Lecture notes: a two-helix minibinder on a spectrin alpha chain-like protein

The target is a spectrin alpha chain-like protein (isoform X2) from the sponge Dysidea avara; the sequence used may be one domain of it. Spectrins are long, helical proteins of the membrane skeleton.

Target sequence: MLEKQLHELEEYQQYADHTKEFTDWMREKIDLEWPEDLDDQQKHCAVLQSEIAVASDRKDELLKDGENLKQQYPQFADEVDEHVADIAAVWDLLIDKSTELDQELATGKEDDLFVKGTYQVSEHIDNFEADLVEEKVPTDLDQAGELFK

Starting binder, 68 residues: MSISSFFFSSRTAQIFFFLPFERKLEKRENRLIKREKKAGGKGKKRYKKKIKHVKKVIKKIKKVLALV

Predicted structure:
């Protein structure tokens, strides 16, 4: 009787430890410093997306283990539900963070493309200015004669 | 429609492009300045270079519009 209760508590505690380890890992990913360089930002987002794909399988496994544990040990059902709810909540924060960072990366790429495009516009402005200046200087007697009419 | 595709051959059409484009440049300059303030190290230097270039283009547009 006492040995059975101790075994049941140990199985619950192992689940609780595994869920805490997973939520701690997710919170660390949410708190990672965002790099300032665009290439490093691209790498950061790519790595995070890859980690989320793997973590999705781990999340599903922990949710399945939680259901099995509740069926085996109904006396821990409330505690297991609390851990499952925490996993779900932190998972949503992780997905929201990943989405936010993807949007920041996209905006940064858009800004970089805009600046690159301005070099062509700068060249066009120079050509337009040269045309304006050239038009005001007579280039032959016919043009000069028409200006004096 | 790309930046290059907005250029018409007529002088009047080019002026109508430059006026609203200057406002777009000023708005983008402000966004780059905000990002430069948040950045450090190499990122900050890269934003400063971009801001300097955008300011130069704005000055060129103002000069050309004054000639017209």
């Amino acid at each position: 009787m006492l040995e059975k209760q101790l075994h049941e508590l140990e199985e619950y505690q192992q689940y609780a430890d595994h869920t805490k380890e997973f939520t701690d890992w997710m919170r660390e990913k949410i708190d990672l410093e965002w790099p300032e360089d665009l290439d490093d930002q691209q790498k950061h987002c790519a790595v995070l997306q890859s980690e989320i794909a793997v973590a999705s399988d781990r999340k599903d496994e922990l949710l399945k283990d939680g259901e099995n544990l509740k069926q085996q040990y109904p006396q821990f059902a409330d505690e297991v539900d609390e851990h499952v709810a925490d996993i779900a909540a932190v998972w949503d924060l992780l997905i929201d963070k990943s989405t936010e960072l993807d949007q920041e990366l996209a905006t940064g790429k858009e800004d970089d493309l805009f600046v690159k495009g301005t070099y062509q516009v700068s060249e066009h402005i120079d050509n337009f200015e040269a045309d304006l200046v050239e038009e005001k200087v007579p280039t032959d007697l016919d043009q000069a004669g028409e200006l004096f009419k | 429609m790309s930046i290059s595709s907005f250029f018409f051959s007529s002088r009047t059409a080019q002026i109508f492009f430059f006026l609203p484009f200057e406002r777009k440049l000023e708005k983008r300059e402000n966004r780059l300045i905000k990002r430069e303030k948040k950045a450090g190290g190499k990122g900050k230097k890269r934003y400063k270079k971009k801001i300097k270039h955008v300011k130069k283009v704005i000055k060129k547009i103002k000069k050309v519009l004054a000639l017209v």

Every structure and every outcome below is computed, a model's estimate of how well the two chains fit, and none has been measured at the bench.

The site lies mostly on target helices and mixes two kinds of surface. One is greasy, with the target's Phe114, Val115, Val121, Ile125, Phe128 and Leu132. The other is acidic, with the target's Glu104, Glu110, Asp111, Asp112, Asp126, Glu129 and Glu135. Polar residues, among them the target's Thr118, Ser122 and His124, sit between them.

The starting binder is two helices joined by a loop. On helix 1, binder residues Phe7, Phe18, Phe21 and Leu25 cover greasy target residues, while Arg11, Arg28, Arg31 and Arg35 form salt bridges with acidic ones. On helix 2, binder residues Ile61, Val64 and Leu67 pack against the target, and Lys50, Lys60 and Lys63 pair with its acids. In each round, one or two edits are made to the best design so far, called the reference, and the result is compared with it.

Round 1. The edits are tryptophan in place of Phe18 and tyrosine in place of Leu67, and the pair is predicted to bind far more weakly. The reference stays as it is. In the reference, binder Phe18 on helix 1 packs against the target's His124, Ile125 and Phe128, and binder Leu67, near the end of helix 2, packs against the target's Glu129. The model finds no placement of the edited binder it trusts, so the new contacts can't be read. Both new side chains are bulkier, which may not suit the space available, but the round can't say which edit does the harm.

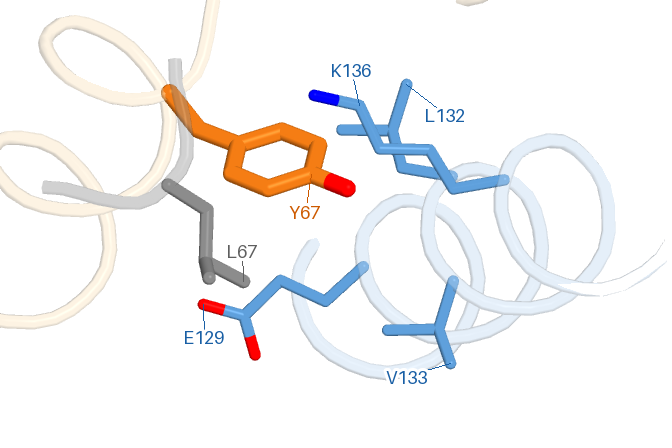
Tyrosine (orange) in place of the binder's Leu67 (gray), with the target's Glu129, Leu132, Val133 and Lys136 in blue. The close-ups each come from a single predicted structure, whose polar contacts are dashed; a bond that most other predictions lack is treated as absent in the text.

Round 2. The edits are glutamate in place of Gln14 and tyrosine in place of Phe21, both on helix 1. Together they are predicted to bind more tightly, so both enter the reference. Gln14 hydrogen-bonds to the target's His124 and packs on Phe128; Glu14 keeps both contacts and also packs on His124. Tyr21 still packs on the target's Val121 but no longer on Phe114. Nearby, binder Phe17 now touches Val121, while Ile3 loses that residue and Phe7 loses His124. An acidic side chain plausibly suits a histidine, but the two edits are not separated, so neither earns the credit alone.

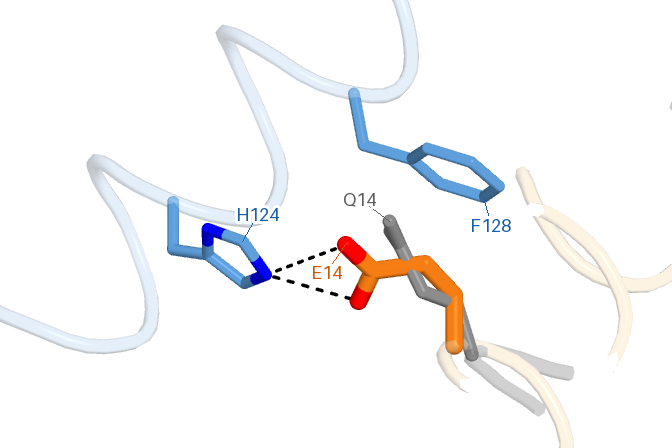
Glutamate in place of the binder's Gln14, beside the target's His124 and Phe128.

Round 3. The edit is arginine in place of Lys63 on helix 2, and the predicted binding is about the same. The reference is kept. Lysine and arginine here do the same job: each packs on the target's Glu129 and forms a salt bridge with it. The terminal Val68 loses its contact with the target's Phe128, with no visible cost. Since both side chains are long and positively charged, the even result is easy to accept.

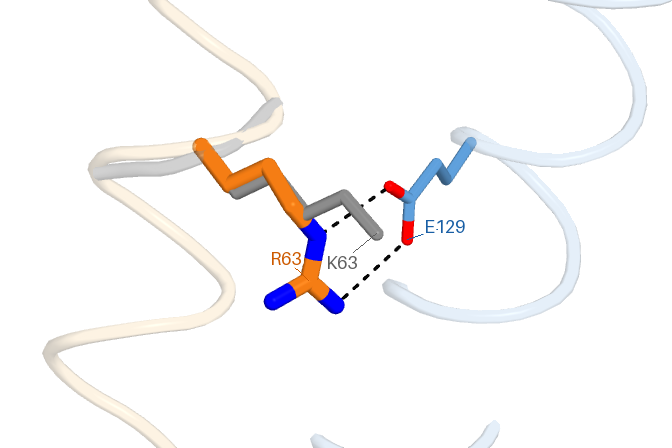
Arginine in place of the binder's Lys63, with the target's Glu129.

Round 4. The edit is glycine in place of Ala39, in the loop between the helices. It leaves the predicted binding essentially unchanged, and the reference stands. Neither residue has a lasting contact with the target. Removing one small side chain that touches nothing would be expected to matter little.

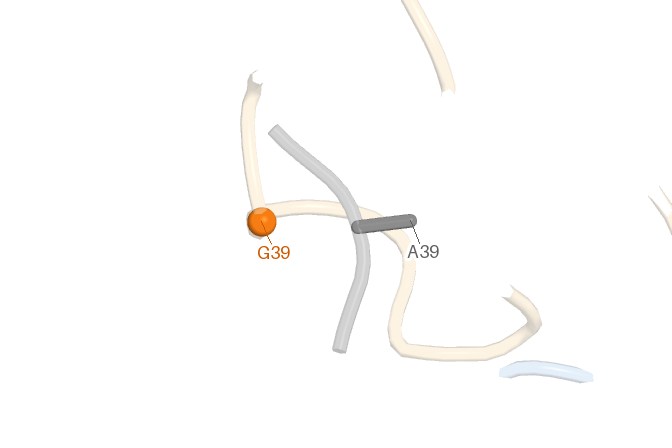
Glycine in place of the binder's Ala39, with the old binder laid onto the new pose; no target residue is close enough to be drawn.

Round 5. The edit is lysine in place of Gly40, the next loop residue. Predicted binding is again level with the reference, which is retained. The backbone of Gly40 hydrogen-bonds to the target's Glu36; with Lys40 that bond is gone and only a marginal contact remains. A positive charge near an acid might be expected to help, yet no salt bridge forms in the model.

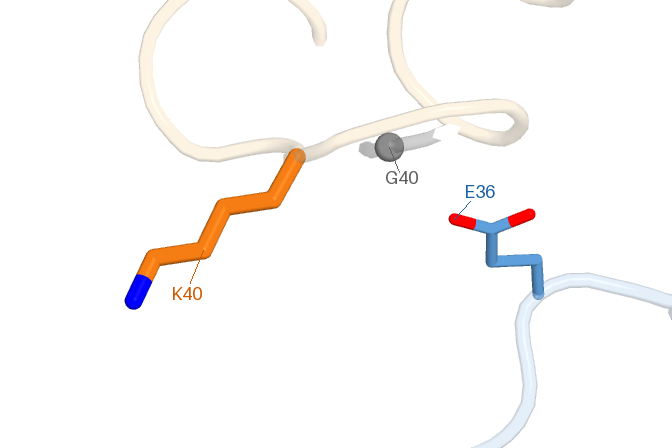
Lysine in place of the binder's Gly40, near the target's Glu36.

Round 6. The edit is isoleucine in place of Leu25 on helix 1, and the design is predicted to bind about as well as before. The reference doesn't change. Both side chains pack on the target's Phe114. They are equally greasy and nearly the same size, which probably explains the tie.

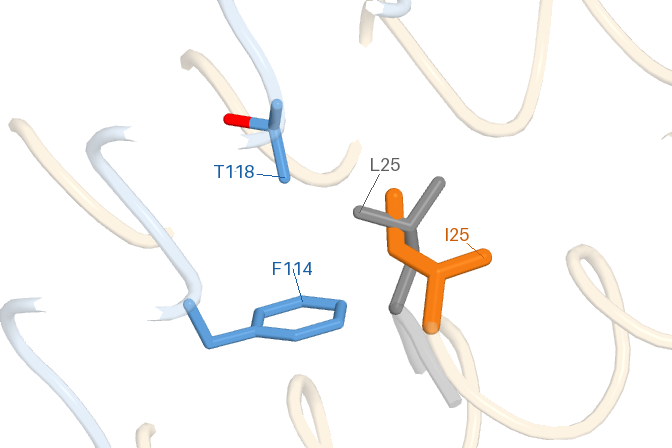
Isoleucine in place of the binder's Leu25, with the target's Phe114 and Thr118.

Round 7. The edits are lysine in place of Phe18 and leucine in place of Arg35, both on helix 1, and the pair is predicted to bind far more weakly. The reference remains. Phe18 packs on the target's His124, Ile125 and Phe128; Arg35 packs on Thr107 and forms salt bridges with Glu104 and Asp111. Again the model offers no trustworthy placement for the edited binder. One edit puts a charge where a greasy ring was, and the other removes a charge that faces acids. Either could hurt, and this round does not separate them.

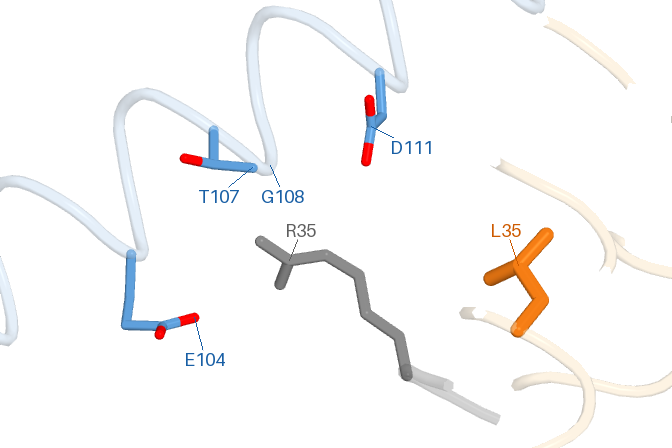
Leucine in place of the binder's Arg35, laid onto the earlier design's pose, with the target's Glu104, Thr107, Gly108 and Asp111.

Round 8. The edit is tyrosine in place of Phe18, this time alone, and predicted binding is much the same. The reference is not replaced. Tyr18 still packs on the target's Ile125 and Phe128, and it trades packing on His124 for a hydrogen bond to it. Tyrosine keeps the aromatic ring and adds a polar group, so the gain and the loss may roughly cancel.

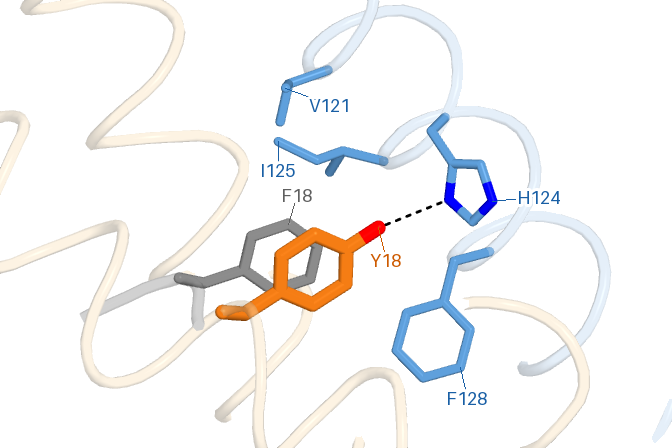
Tyrosine in place of the binder's Phe18, with the target's Val121, His124, Ile125 and Phe128.

Round 9. The edit is tyrosine in place of His53 on helix 2, and the design is predicted to bind more weakly. The reference is kept. His53 hydrogen-bonds to the target's Thr118 and packs on Tyr119. Tyr53 packs on both and hydrogen-bonds to the backbone of Thr118, so the local contacts look healthy. The losses are elsewhere: Arg31 and Lys50 no longer pair with the target's Asp111 and Asp112, and Arg35 no longer pairs with Glu104. Those missing salt bridges may account for the drop, perhaps because the larger ring shifts the binder slightly.

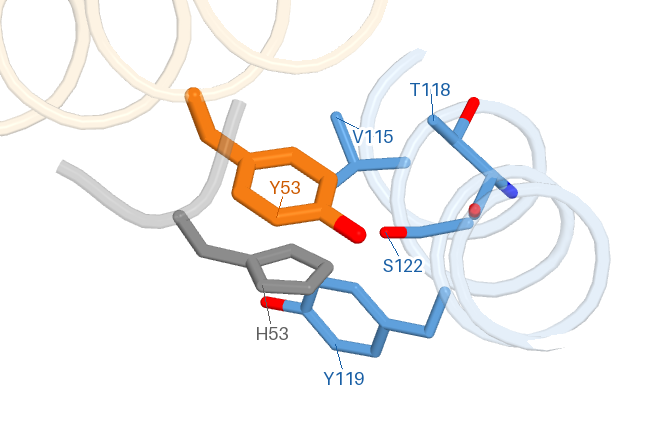
Tyrosine in place of the binder's His53, with the target's Val115, Thr118, Tyr119 and Ser122.

Round 10. The edits are leucine in place of Phe18 and threonine in place of Val68, the last residue. Together they are predicted to bind about as tightly as the reference, which stays. Leu18 keeps its packing on the target's Ile125 and Phe128 but gives up His124. Thr68 touches Phe128 and Leu132, just as Val68 does, while Lys60 loses its packing on Ile125. A greasy side chain without a ring seems to be tolerated at position 18, at least in this pairing.

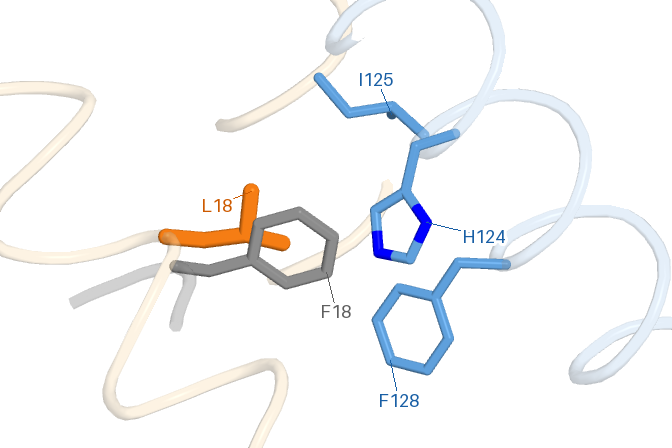
Leucine in place of the binder's Phe18, with the target's His124, Ile125 and Phe128.

Round 11. The edit is valine in place of Arg35, and it makes little difference to the predicted binding. The reference holds. Arg35 has salt bridges with the target's Glu104 and Asp111 and packs on Thr107; Val35 has no lasting contact at all. The contacts alone would suggest a loss, so they don't explain this result. Perhaps the neighbouring arginines supply enough positive charge.

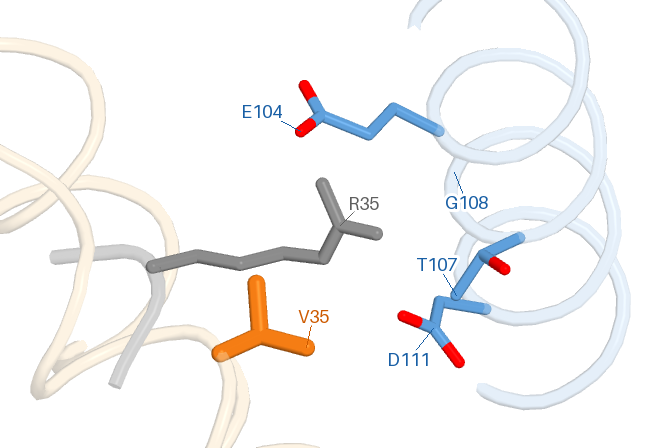
Valine in place of the binder's Arg35, with the target's Glu104, Thr107, Gly108 and Asp111.

Round 12. The edit is tryptophan in place of Phe17 on helix 1, with predicted binding about equal to the reference, which is unchanged. Both side chains pack on the target's Val121. Val68 loses its hold on Phe128. The larger ring picks up no new target residue, which may be why it brings no gain.

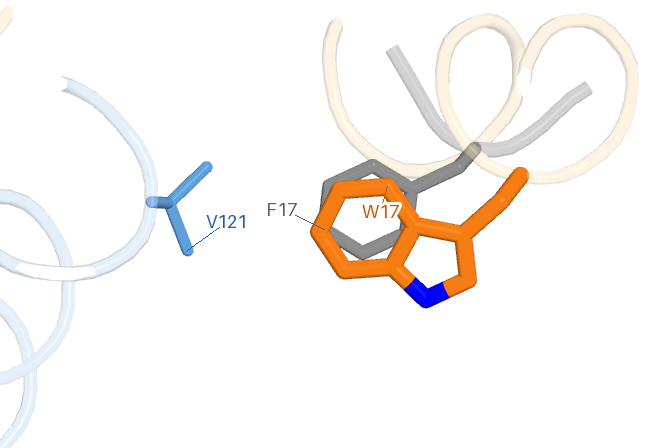
Tryptophan in place of the binder's Phe17, with the target's Val121.

Round 13. The edit is methionine in place of Lys60 on helix 2, and the prediction barely moves. The reference stays. Lys60 hydrogen-bonds to the target's Ser122, forms a salt bridge with Asp126 and packs on Ile125. Met60 loses both polar contacts and packs on Ser122 and Ile125 instead. Better greasy contact may offset the lost charge.

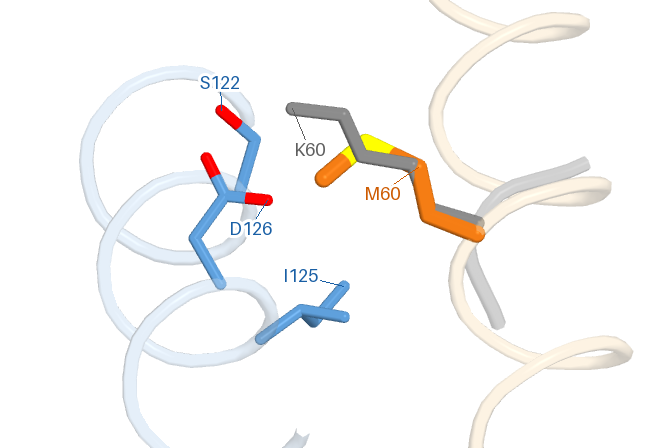
Methionine in place of the binder's Lys60, with the target's Ser122, Ile125 and Asp126.

Round 14. The edit is tyrosine in place of Lys50 on helix 2, and the design is predicted to bind more tightly. It becomes the new reference. Lys50 forms a salt bridge with the target's Asp112 and packs on Val115. Tyr50 replaces the salt bridge with a hydrogen bond, packs on Asp112 too, and keeps Val115. Binder Tyr47 now hydrogen-bonds to and packs on Asp111. In exchange, Arg28 loses its salt bridge with Glu110, and the backbone of Gly43 loses its hydrogen bond to Glu36. A side chain both aromatic and polar plausibly suits a spot where an acid sits beside a valine.

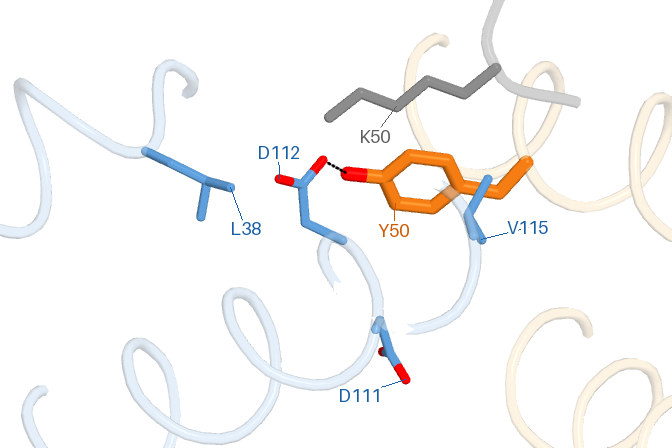
Tyrosine in place of the binder's Lys50, with the target's Leu38, Asp111, Asp112 and Val115.

Round 15. The edits are asparagine in place of Glu14 and alanine in place of Gly43, and the pair is predicted to bind about the same. The reference is retained. Asn14 keeps the hydrogen bond to the target's His124 and the packing on Phe128, but not the packing on His124. Residue 43 makes only a marginal contact with Glu36 either way, and Arg28 regains its salt bridge with Glu110. A polar side chain that can still bond to the histidine may be enough at position 14.

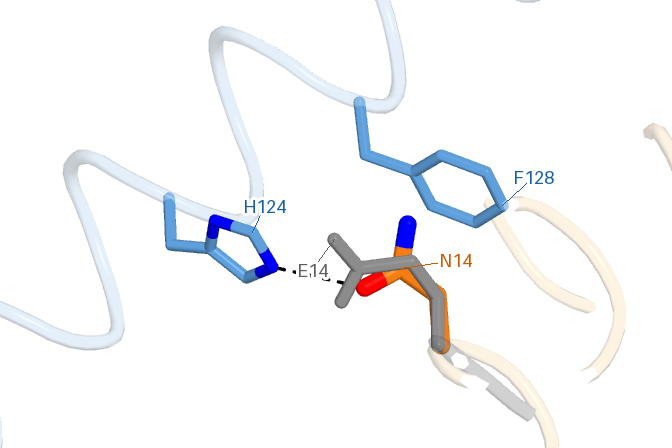
Asparagine in place of the binder's Glu14, with the target's His124 and Phe128.

Round 16. The edit is lysine in place of Ala39 in the loop, and it is predicted to bind more tightly. It joins the reference. Ala39 touches nothing, whereas Lys39 forms a salt bridge with the target's Glu104. Arg28 also pairs with Glu110 again. A long, positive side chain reaching an acid from a previously idle position is a likely reason for the gain.

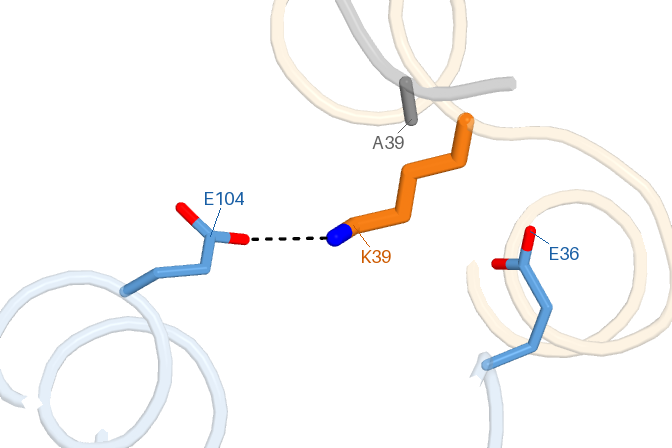
Lysine in place of the binder's Ala39, with the target's Glu36 and Glu104.

Round 17. The edit is arginine in place of His53, and predicted binding stays level. The reference does not change. Arg53 keeps the hydrogen bond to the target's Thr118 and the packing on Tyr119, and adds packing on Val115. Phe17 gains His124 and Tyr50 gains Asp111. These extra contacts bring no predicted benefit, and the contacts don't show why.

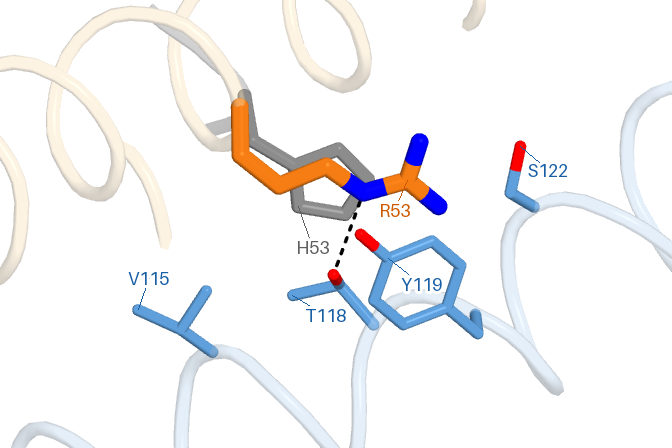
Arginine in place of the binder's His53, with the target's Val115, Thr118, Tyr119 and Ser122.

Round 18. The edit is histidine in place of Arg31 on helix 1, and the design is predicted to bind about as well as the reference, which stands. Arg31 forms salt bridges with the target's Glu110 and Asp111; His31 keeps only a hydrogen bond to Asp111, and Arg28 loses Glu110. Near the loop, Lys42 now packs on Glu36, and the backbone of Gly43 hydrogen-bonds to it. These small gains may balance the lost charge pairs.

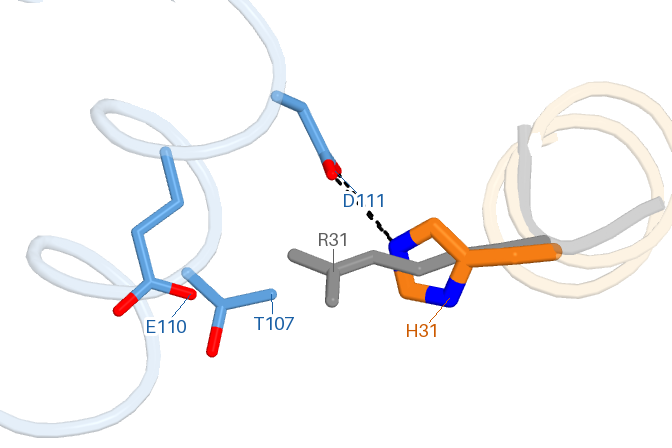
Histidine in place of the binder's Arg31, with the target's Thr107, Glu110 and Asp111.

The best design is therefore the reference from round 16. It differs from the start by Glu14, Tyr21, Lys39 and Tyr50, and is predicted to bind far more tightly than the start.

Final binder: MSISSFFFSSRTAEIFFFLPYERKLEKRENRLIKREKKKGGKGKKRYKKYIKHVKKVIKKIKKVLALV

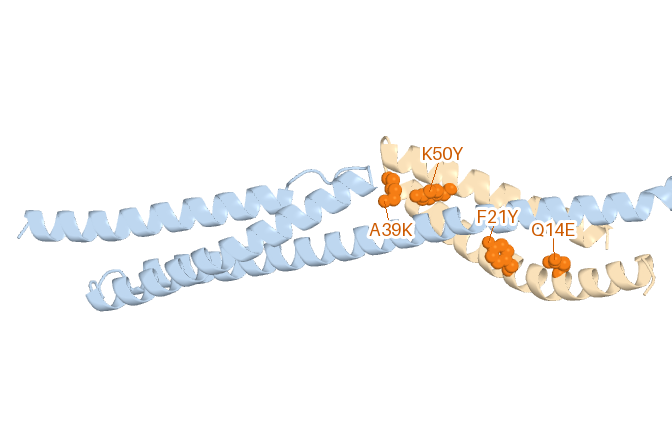
The whole final complex, target in pale blue and binder in pale orange, with the side chains that differ from the start as orange spheres.

What does this target want from a binder? The predictions favor a greasy stripe flanked by positive charge. On helix 1, position 18 faces the target's Ile125 and Phe128 and accepts phenylalanine or tyrosine, and leucine in a paired edit. Lysine and tryptophan there appear only in pairs that fare far worse, so they are best avoided, though their share of the blame is unproven. Positions 17 and 25 also want greasy side chains, and the exact shape seems to matter little.

Position 14 wants a polar side chain that can hydrogen-bond to the target's His124. Glutamate arrives in a successful pair with Tyr21, and asparagine does about as well in another pair, so a negative charge is not clearly required.

Against the acidic patch, the clearest gains come from single edits: lysine at position 39, which reaches Glu104, and tyrosine at position 50, which meets Asp112 and Val115. Lysine or arginine serves equally at position 63, opposite Glu129. Not every charge pair is essential, since valine at 35, methionine at 60 and histidine at 31 each cost little in the predictions. Position 53 accepts histidine or arginine, but tyrosine there is predicted to weaken binding, so an aromatic side chain that helps at one place on helix 2 should not be assumed to help at another.